How does a helical protein grip a surface that mixes aromatic rings, charged side chains and glycine-rich loops? It has to cover the oily patches while finding partners for the polar groups it takes out of water. That is the problem posed by this site on a eukaryotic peptidylprolyl isomerase.

Target sequence: MGVDIVNIKDGDGVNFPKVGDTVRIHYTGTLKSDGKQFDSSVTRNRPFETQIGVGNVIRGWDEGVPKLSLGQKAKLIISSDFGYGARGAGGGSIPPNADLVFEVELLAINGKGVA

Starting design, a 94-residue minibinder: EKYSEEYFKKLEKMLDELGFSEEAKKFIIKVLKEIKAYGFARNLVNFYEEKKKKGEDLKETINNLIDNFFLMKALEYESEKLKELIKELEKLLQ

The two are predicted to dock like this:
């Protein structure tokens, strides 16, 4: 249980987010059970920016994203207890106890992107 | 709740210092209180105070953090009311 990381594209292998850093990410979230997309920053054509490691996002992101280096693209496979738990979210689009898959690309740390 | 009021006062001061309009400031605080986003408010104030000491220009970053947080909360609740509030906020922050 928790978050498993499946690499898609290597990052720089050097710059990793620290607790409290801001990160800029493109993501697409799908339900693990059937692959149905519930959200994507890519379809909004706007990267998502947040502080990481401080409880502003689901635990699967807070623990998984710091393991990515700048420029890395990966799948975060997140068990429901690291996601939205028994309550779900999105008025039912994320049902109770849903495992989640986020395809994420780490675009910047503290405003500093890949060259 | 009394701890959250202290941080909302600090948040209001932060928004003033960054040059947010009175209307945007009141709206941001209203929505954060309504959805009880006390942890986000505390995290944002602490982030600002830490980065401000380094002389960084933070308005754009703070704006993005707030806007993205509201967007995520609108998704979590799937609330047409919250989505309308976010659209109104975007007009105010223009």
């Amino acid at each position: 249980m928790g978050v498993d990381i499946v690499n898609i594209k290597d990052g720089d292998g050097v710059n990793f987010p620290k607790v409290g850093d801001t990160v800029r990410i493109h993501y697409t979230g799908t339900l693990k059970s059937d692959g149905k997309q519930f959200d994507s920053s890519v379809t909004r054509n706007r990267p998502f920016e947040t502080q990481i490691g401080v409880g502003n996002v689901i635990r699967g992101w807070d623990e998984g994203v710091p393991k990515l280096s700048l420029g890395q693209k990966a799948k975060l496979i997140i068990s429901s207890d690291f996601g939205y738990g028994a309550r779900g979210a999105g008025g039912g689009s994320i049902p109770p106890n849903a495992d989640l898959v986020f395809e994420v690309e780490l675009l910047a740390i503290n405003g500093k992107g890949v060259a | 709740e009394k701890y959250s009021e202290e941080y909302f006062k600090k948040l209001e001061k932060m928004l003033d210092e960054l040059g947010f309009s009175e209307e945007a400031k009141k709206f941001i605080i209203k929505v954060l209180k309504e959805i009880k986003a006390y942890g986000f408010a505390r995290n944002l104030v602490n982030f600002y105070e830490e980065k401000k000491k380094k002389g960084e220009d933070l308005k754009e970053t703070i704006n993005n953090l707030i806007d993205n947080f509201f967007l995520m909360k609108a998704l979590e609740y799937e609330s047409e009311k919250l989505k309308e509030l976010i659209k109104e906020l975007e007009k105010l922050l223009q």

The structures and binding effects described here may be plausible, but all are computed and none is measured. The binder meets the target mainly through its third and fourth helices. Each trial makes swaps in the best design so far, called the reference, and is compared with it.

## Trial 1: positions 40 and 76

What does F40N/E76F do? It gives a poorer predicted binder. In the reference, binder Phe40 rests on target Asn56, while binder Glu76 lies against target Tyr84 and forms a backbone hydrogen bond with target Gly90. The variant has no reliable placement, so neither swap can be singled out.

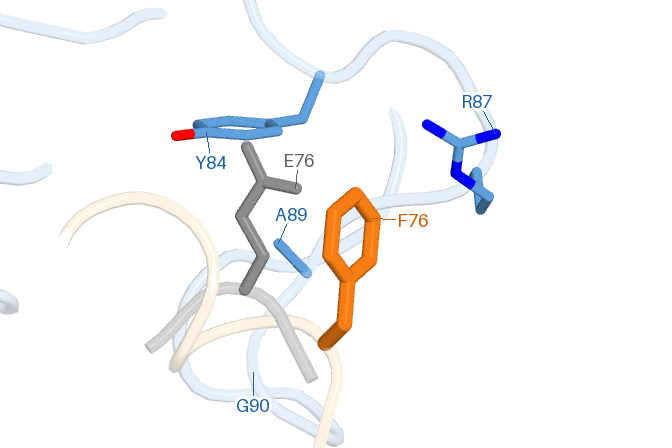
E76F near target Tyr84 and Gly90, with the old side chain gray, the new one orange and target residues blue. In every panel, a dashed line is a polar contact in that particular model; the description keeps to bonds found in a majority of the models.

## Trial 2: position 75

How does L75N fare? The variant is a poorer predicted binder. Binder Leu75, in helix 4, makes a backbone hydrogen bond with target Gly90. Asparagine could in principle keep that bond, yet the complex becomes uncertain, which suggests that the nonpolar side chain matters too.

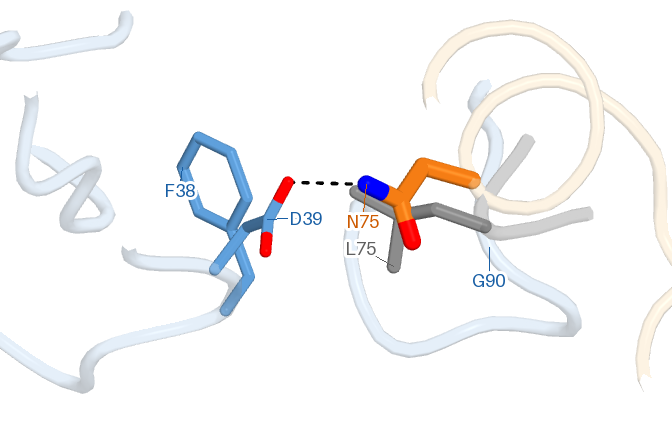
L75N beside target Phe38, Asp39 and Gly90.

## Trial 3: positions 39 and 67

What comes of G39R/D67L? A better predicted binder results and becomes the reference. Binder Gly39 has no lasting contact, whereas Arg39 reaches from helix 3 to lie against target Gly55 and hydrogen-bond to its backbone. Binder Asp67 gives up a salt bridge to target Arg46, which Leu67 only grazes. The arginine's new contact plausibly outweighs that loss, though neither swap is tested alone.

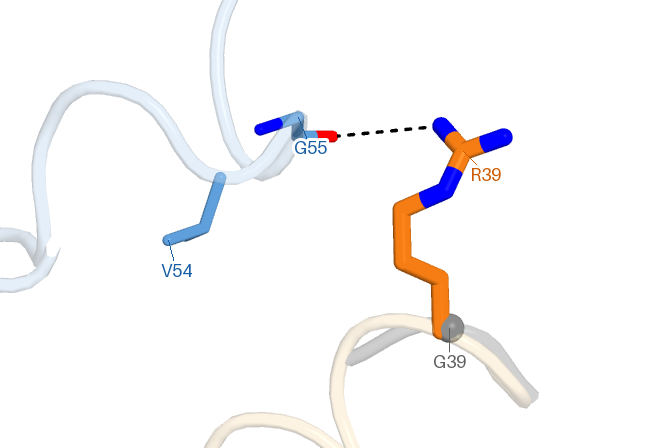
G39R near target Val54 and Gly55.

## Trial 4: position 43

What is the effect of N43Y? It makes a far poorer predicted binder. Binder Asn43, in helix 3, sits against target Val54 and hydrogen-bonds to both its backbone and target Asn56. With tyrosine, no dependable binding arrangement emerges. The bulky ring probably cannot reproduce the bonds of a compact amide.

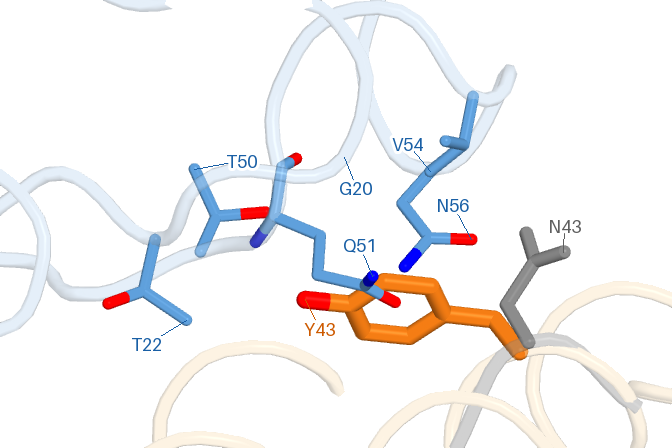
N43Y laid onto the earlier design's pose, near target Gln51, Val54 and Asn56.

## Trial 5: positions 43, 47, 64 and 79

Where does N43S/F47I/N64S/S79D lead? To a far poorer predicted binder, with no well-defined fit. The swaps remove binder Asn43, the Phe47 ring that covers target Thr22 and Gln51, and the Asn64 amide bonded to target Glu49. Binder Ser79 has no regular contact to lose. The serines may be too short to replace the amides, but the cause is not isolated.

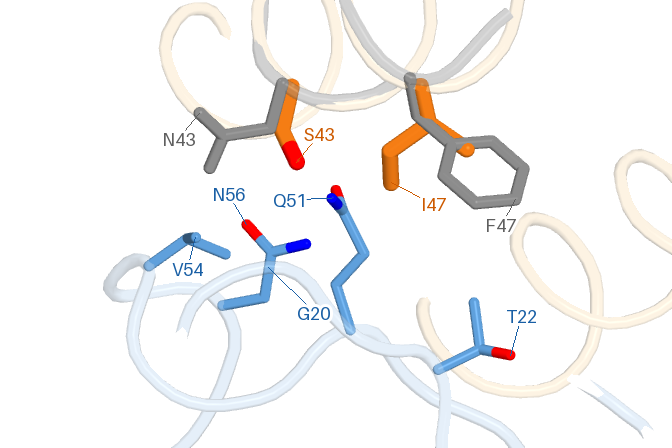
N43S and F47I laid onto the earlier design's pose, near target Thr22, Gln51, Val54 and Asn56.

## Trial 6: positions 67 and 76

How does L67D/E76P compare? It is a far poorer predicted binder and cannot be placed with confidence. Aspartate at binder position 67 is compatible with the starting complex, so suspicion falls on proline. It removes Glu76's side chain from target Tyr84 and may distort helix 4 where its backbone meets target Gly90.

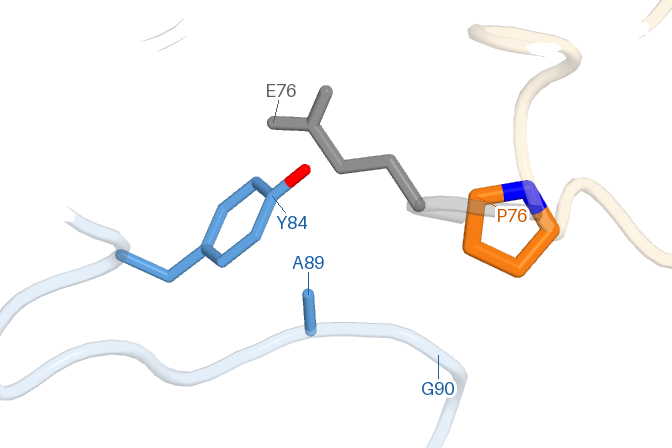
E76P laid onto the earlier design's pose, near target Tyr84, Ala89 and Gly90.

## Trial 7: positions 47, 67, 69 and 78

What happens with F47Y/L67V/F69K/E78D? The design becomes a far poorer predicted binder, its position unresolved. Binder Leu67 and Phe69 only brush target Arg46 and Asn56, respectively, while Glu78 rests on target Gly90 and Gly91. Tyr47 might crowd target Thr22 and Gln51, or Lys69 might unsettle the binder's fold, but the swaps cannot be separated.

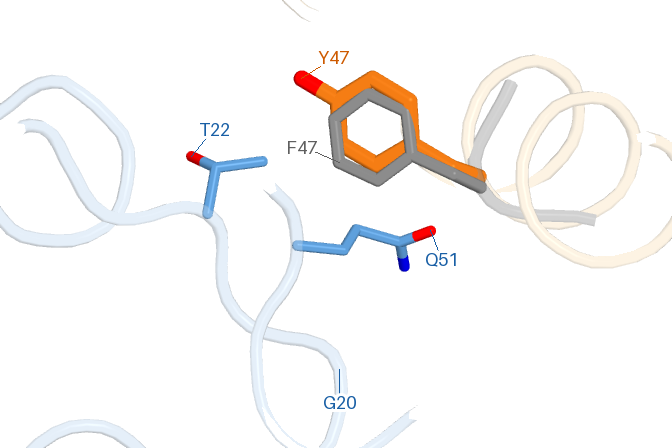
F47Y laid onto the earlier design's pose, near target Gly20, Thr22 and Gln51.

## Trial 8: positions 47 and 65

What follows from F47N/L65N? This is a far poorer predicted binder, with no trustworthy model of the complex. Binder Phe47 and Leu65 both lean on target Thr22, and Leu65 also touches target Glu49 and Thr50. Shortening both to asparagine probably leaves too little cover over these strands.

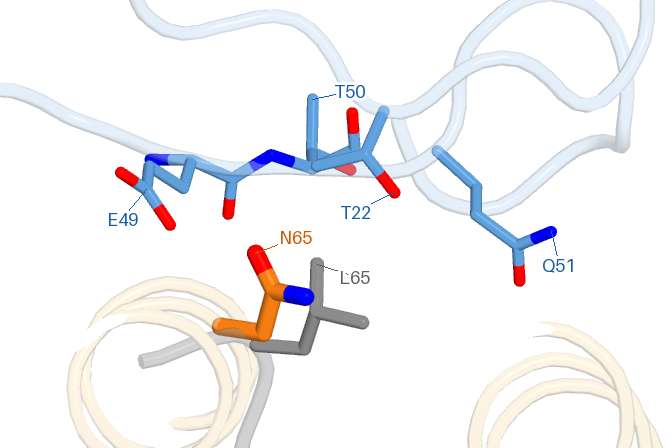
L65N facing target Thr22, Glu49, Thr50 and Gln51.

## Trial 9: position 40

What does F40L change? It yields a far poorer predicted binder that lacks a clear docking position. Binder Phe40 only skims target Asn56 in the current reference, so its contacts do not explain the result. The ring may instead support the binder's own structure.

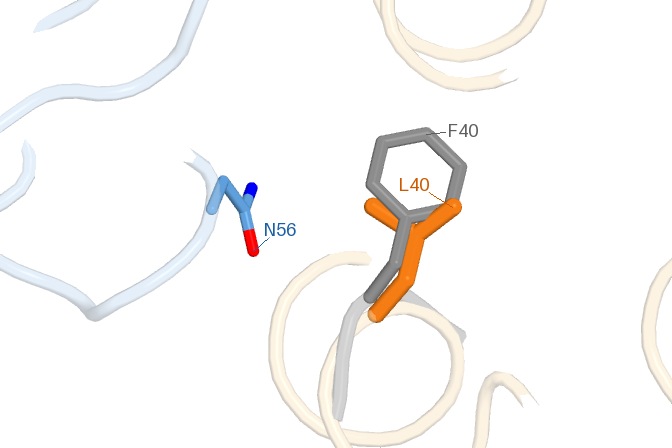
F40L beside target Asn56.

## Trial 10: positions 39, 43, 64 and 65

How does R39G/N43V/N64M/L65A turn out? It is a far poorer predicted binder, and its placement is unreliable. The binder loses the side chains that hydrogen-bond to target Gly55, Val54, Asn56 and Glu49, while Ala65 offers the strands less surface than leucine. Any of these losses could contribute.

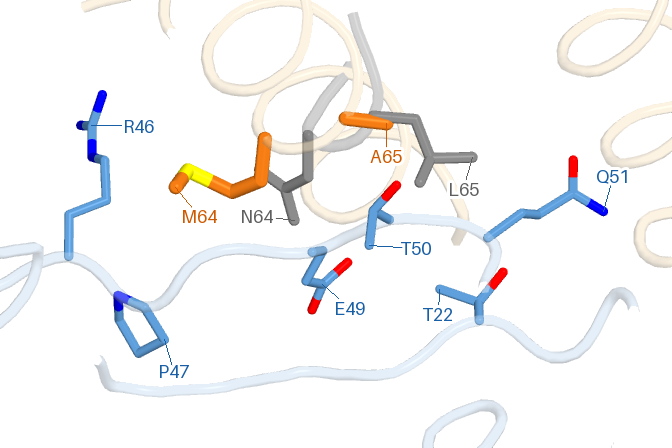
N64M and L65A near target Thr22, Glu49 and Thr50.

## Trial 11: position 75

What does L75F bring? A far better predicted binder, which takes over as the reference. At this stage binder Leu75 rests only on target Asp39. Phe75 keeps that contact and extends to target Phe38, Gly90 and Ile94. The broad ring appears to fill a partly hydrophobic recess, which would also explain why small, polar asparagine fares badly here.

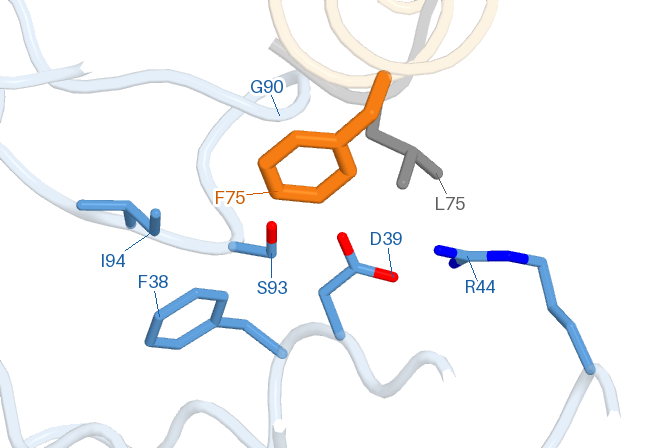
L75F among target Phe38, Asp39, Gly90 and Ile94.

## Trial 12: positions 47 and 67

What about F47L/L67Y? It is about as good a predicted binder as the reference, which stays. Binder Leu47 keeps target Gln51 but loses Thr22. Binder Tyr67 settles against target Arg46, while a salt bridge from binder Glu90 to that arginine disappears. Gains and losses may cancel, but a ring at position 47 is evidently not essential in this combination.

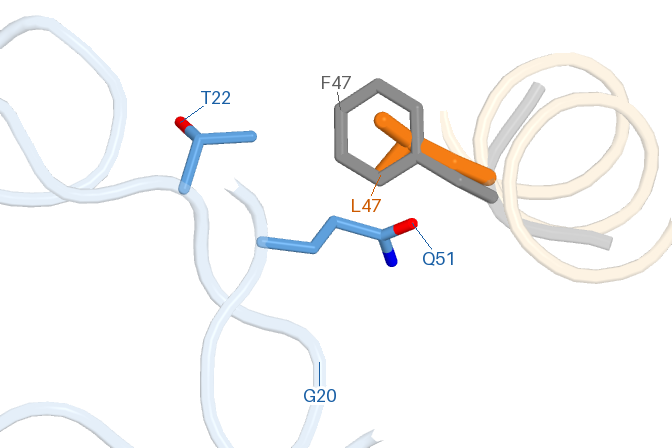
F47L near target Thr22 and Gln51.

## Trial 13: positions 71 and 72

How does L71E/M72L perform? The pair makes a better predicted binder and is carried forward. Binder Leu71 has no persistent contact by now, whereas Glu71 forms a salt bridge with target Arg46, and binder Glu90 loses its own. Binder Leu72 keeps methionine's contact with target Phe48 but drops Val57. The new charge pairing is the likelier source of the gain, though it is not isolated.

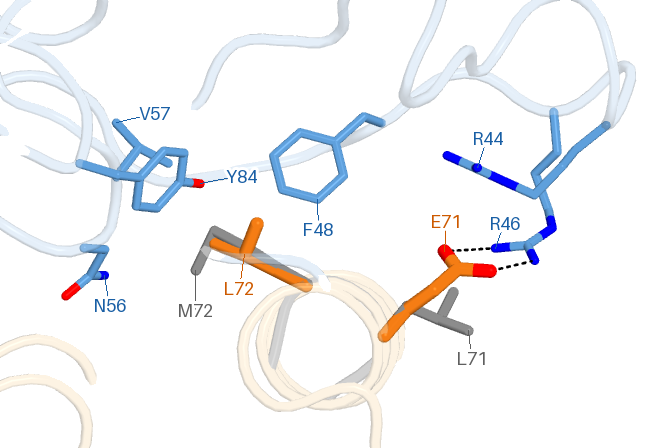
L71E and M72L near target Arg44, Arg46, Phe48 and Val57.

## Trial 14: positions 6, 65, 68 and 78

What results from E6K/L65Q/N68S/E78D? The variant is a better predicted binder and replaces the reference. Binder Gln65 keeps only target Glu49 among leucine's partners. Ser68 preserves asparagine's contacts with target Phe48 and Glu49, including the hydrogen bond to the Glu49 backbone. Asp78 stays on target Gly90 and Gly91, and position 6 remains out of contact.

Elsewhere, binder Asn43 gains a backbone hydrogen bond to target Gln51, binder Thr61 bonds to target Glu49, and binder Glu90 regains target Arg46. The helices may be seating more snugly, but no single swap can take the credit.

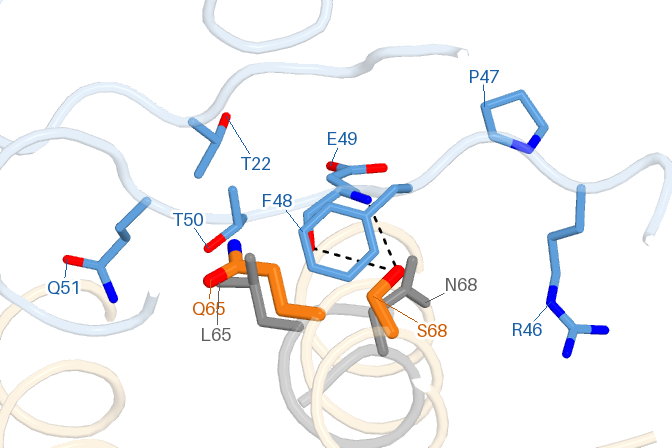
L65Q and N68S near target Thr22, Phe48 and Glu49.

## Trial 15: positions 69 and 78

What does F69Y/D78G do? It is neither a better nor a poorer predicted binder, so the reference stands. Binder Tyr69, like phenylalanine, hardly meets target Asn56. Binder Gly78 loses most contact with target Gly90 and Gly91, while binder Phe75 gains a backbone hydrogen bond to Gly90. The side chain at loop position 78 seems dispensable here.

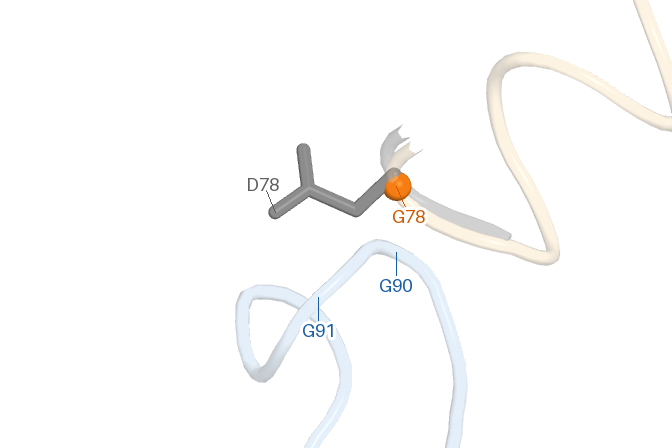
D78G beside target Gly90 and Gly91.

## Trial 16: positions 47, 72, 76 and 78

How does F47V/L72R/E76Q/D78Q fare? A far poorer predicted binder emerges. Binder Val47 retains target Gln51 but loses Thr22. Binder Arg72 stays on target Phe48 and hydrogen-bonds to target Tyr84, while Gln76 loses glutamate's bond to that tyrosine. New hydrogen bonds from binder Gln78 to the target Gly90 backbone and from binder Lys51 to target Asn110 do not rescue the design. Burying a charge beside Phe48 may be costly, although the other swaps could also be responsible.

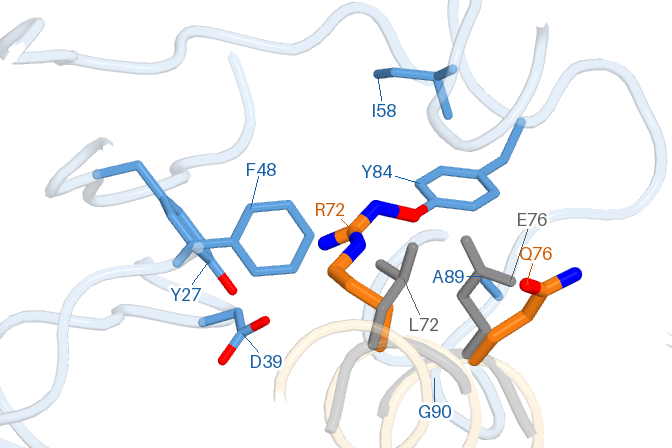
L72R and E76Q near target Phe48, Tyr84 and Gly90.

## Trial 17: positions 4 and 72

What comes of S4R/L72M? It gives an essentially equivalent predicted binder, and the reference is kept. Binder position 4, in helix 1, makes no lasting contact with either side chain. Binder Met72 touches target Phe48 and regains Val57 without a net benefit, suggesting that either nonpolar residue serves.

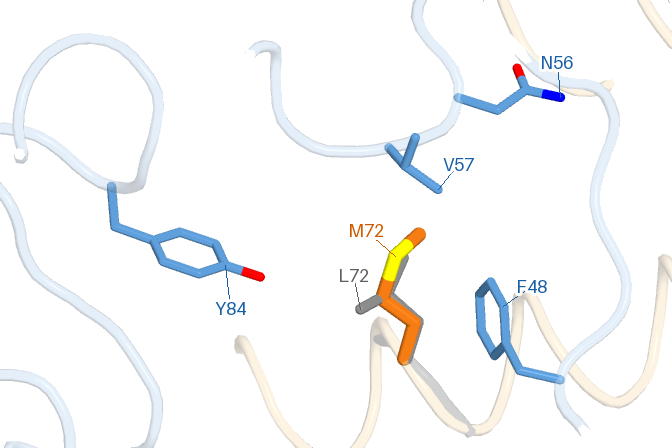
L72M near target Phe48 and Val57.

## What the target wants

The best design overall is that of trial 14, carrying E6K/G39R/L65Q/D67L/N68S/L71E/M72L/L75F/E78D. It is a far better predicted binder than the start, with a confidently modelled interface.

Final sequence: EKYSEKYFKKLEKMLDELGFSEEAKKFIIKVLKEIKAYRFARNLVNFYEEKKKKGEDLKETINNQILSFFELKAFEYDSEKLKELIKELEKLLQ

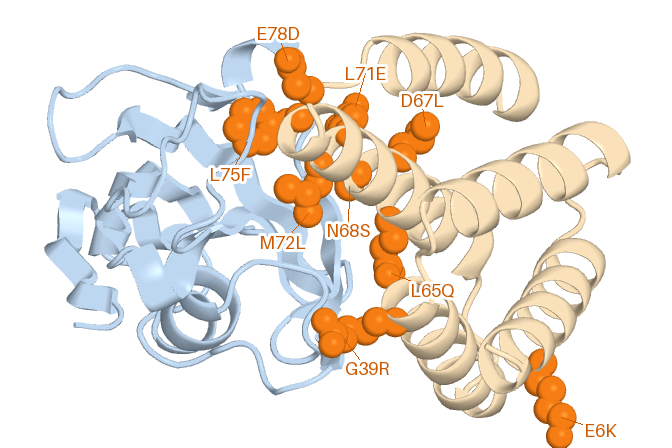
The final complex, with the target pale blue, the binder pale orange and side chains that differ from the start as orange spheres.

The predictions most clearly favor phenylalanine at binder position 75, against target Phe38 and Ile94, and asparagine at 43, bonded to target Val54 and Asn56. They also favor keeping binder Phe40, despite its slight contact.

Support for the rest comes from combined swaps and modelled contacts. The binder's nonpolar cover comes from leucine or methionine at 72 on target Phe48, and phenylalanine, or perhaps leucine, at 47 on target Gln51. Binder Arg39 suits the target's Gly55 backbone, Glu71 pairs with target Arg44 and Arg46 in the final model, and Glu76 bonds to target Tyr84. Polar binder residues Thr61, Asn64, Gln65 and Ser68 surround target Glu49.

The predictions argue against a small polar residue at 75, a bulky ring at 43 and leucine at 40. Less certainly, they discourage proline at 76, arginine at 72 and shrinking both 47 and 65 at once.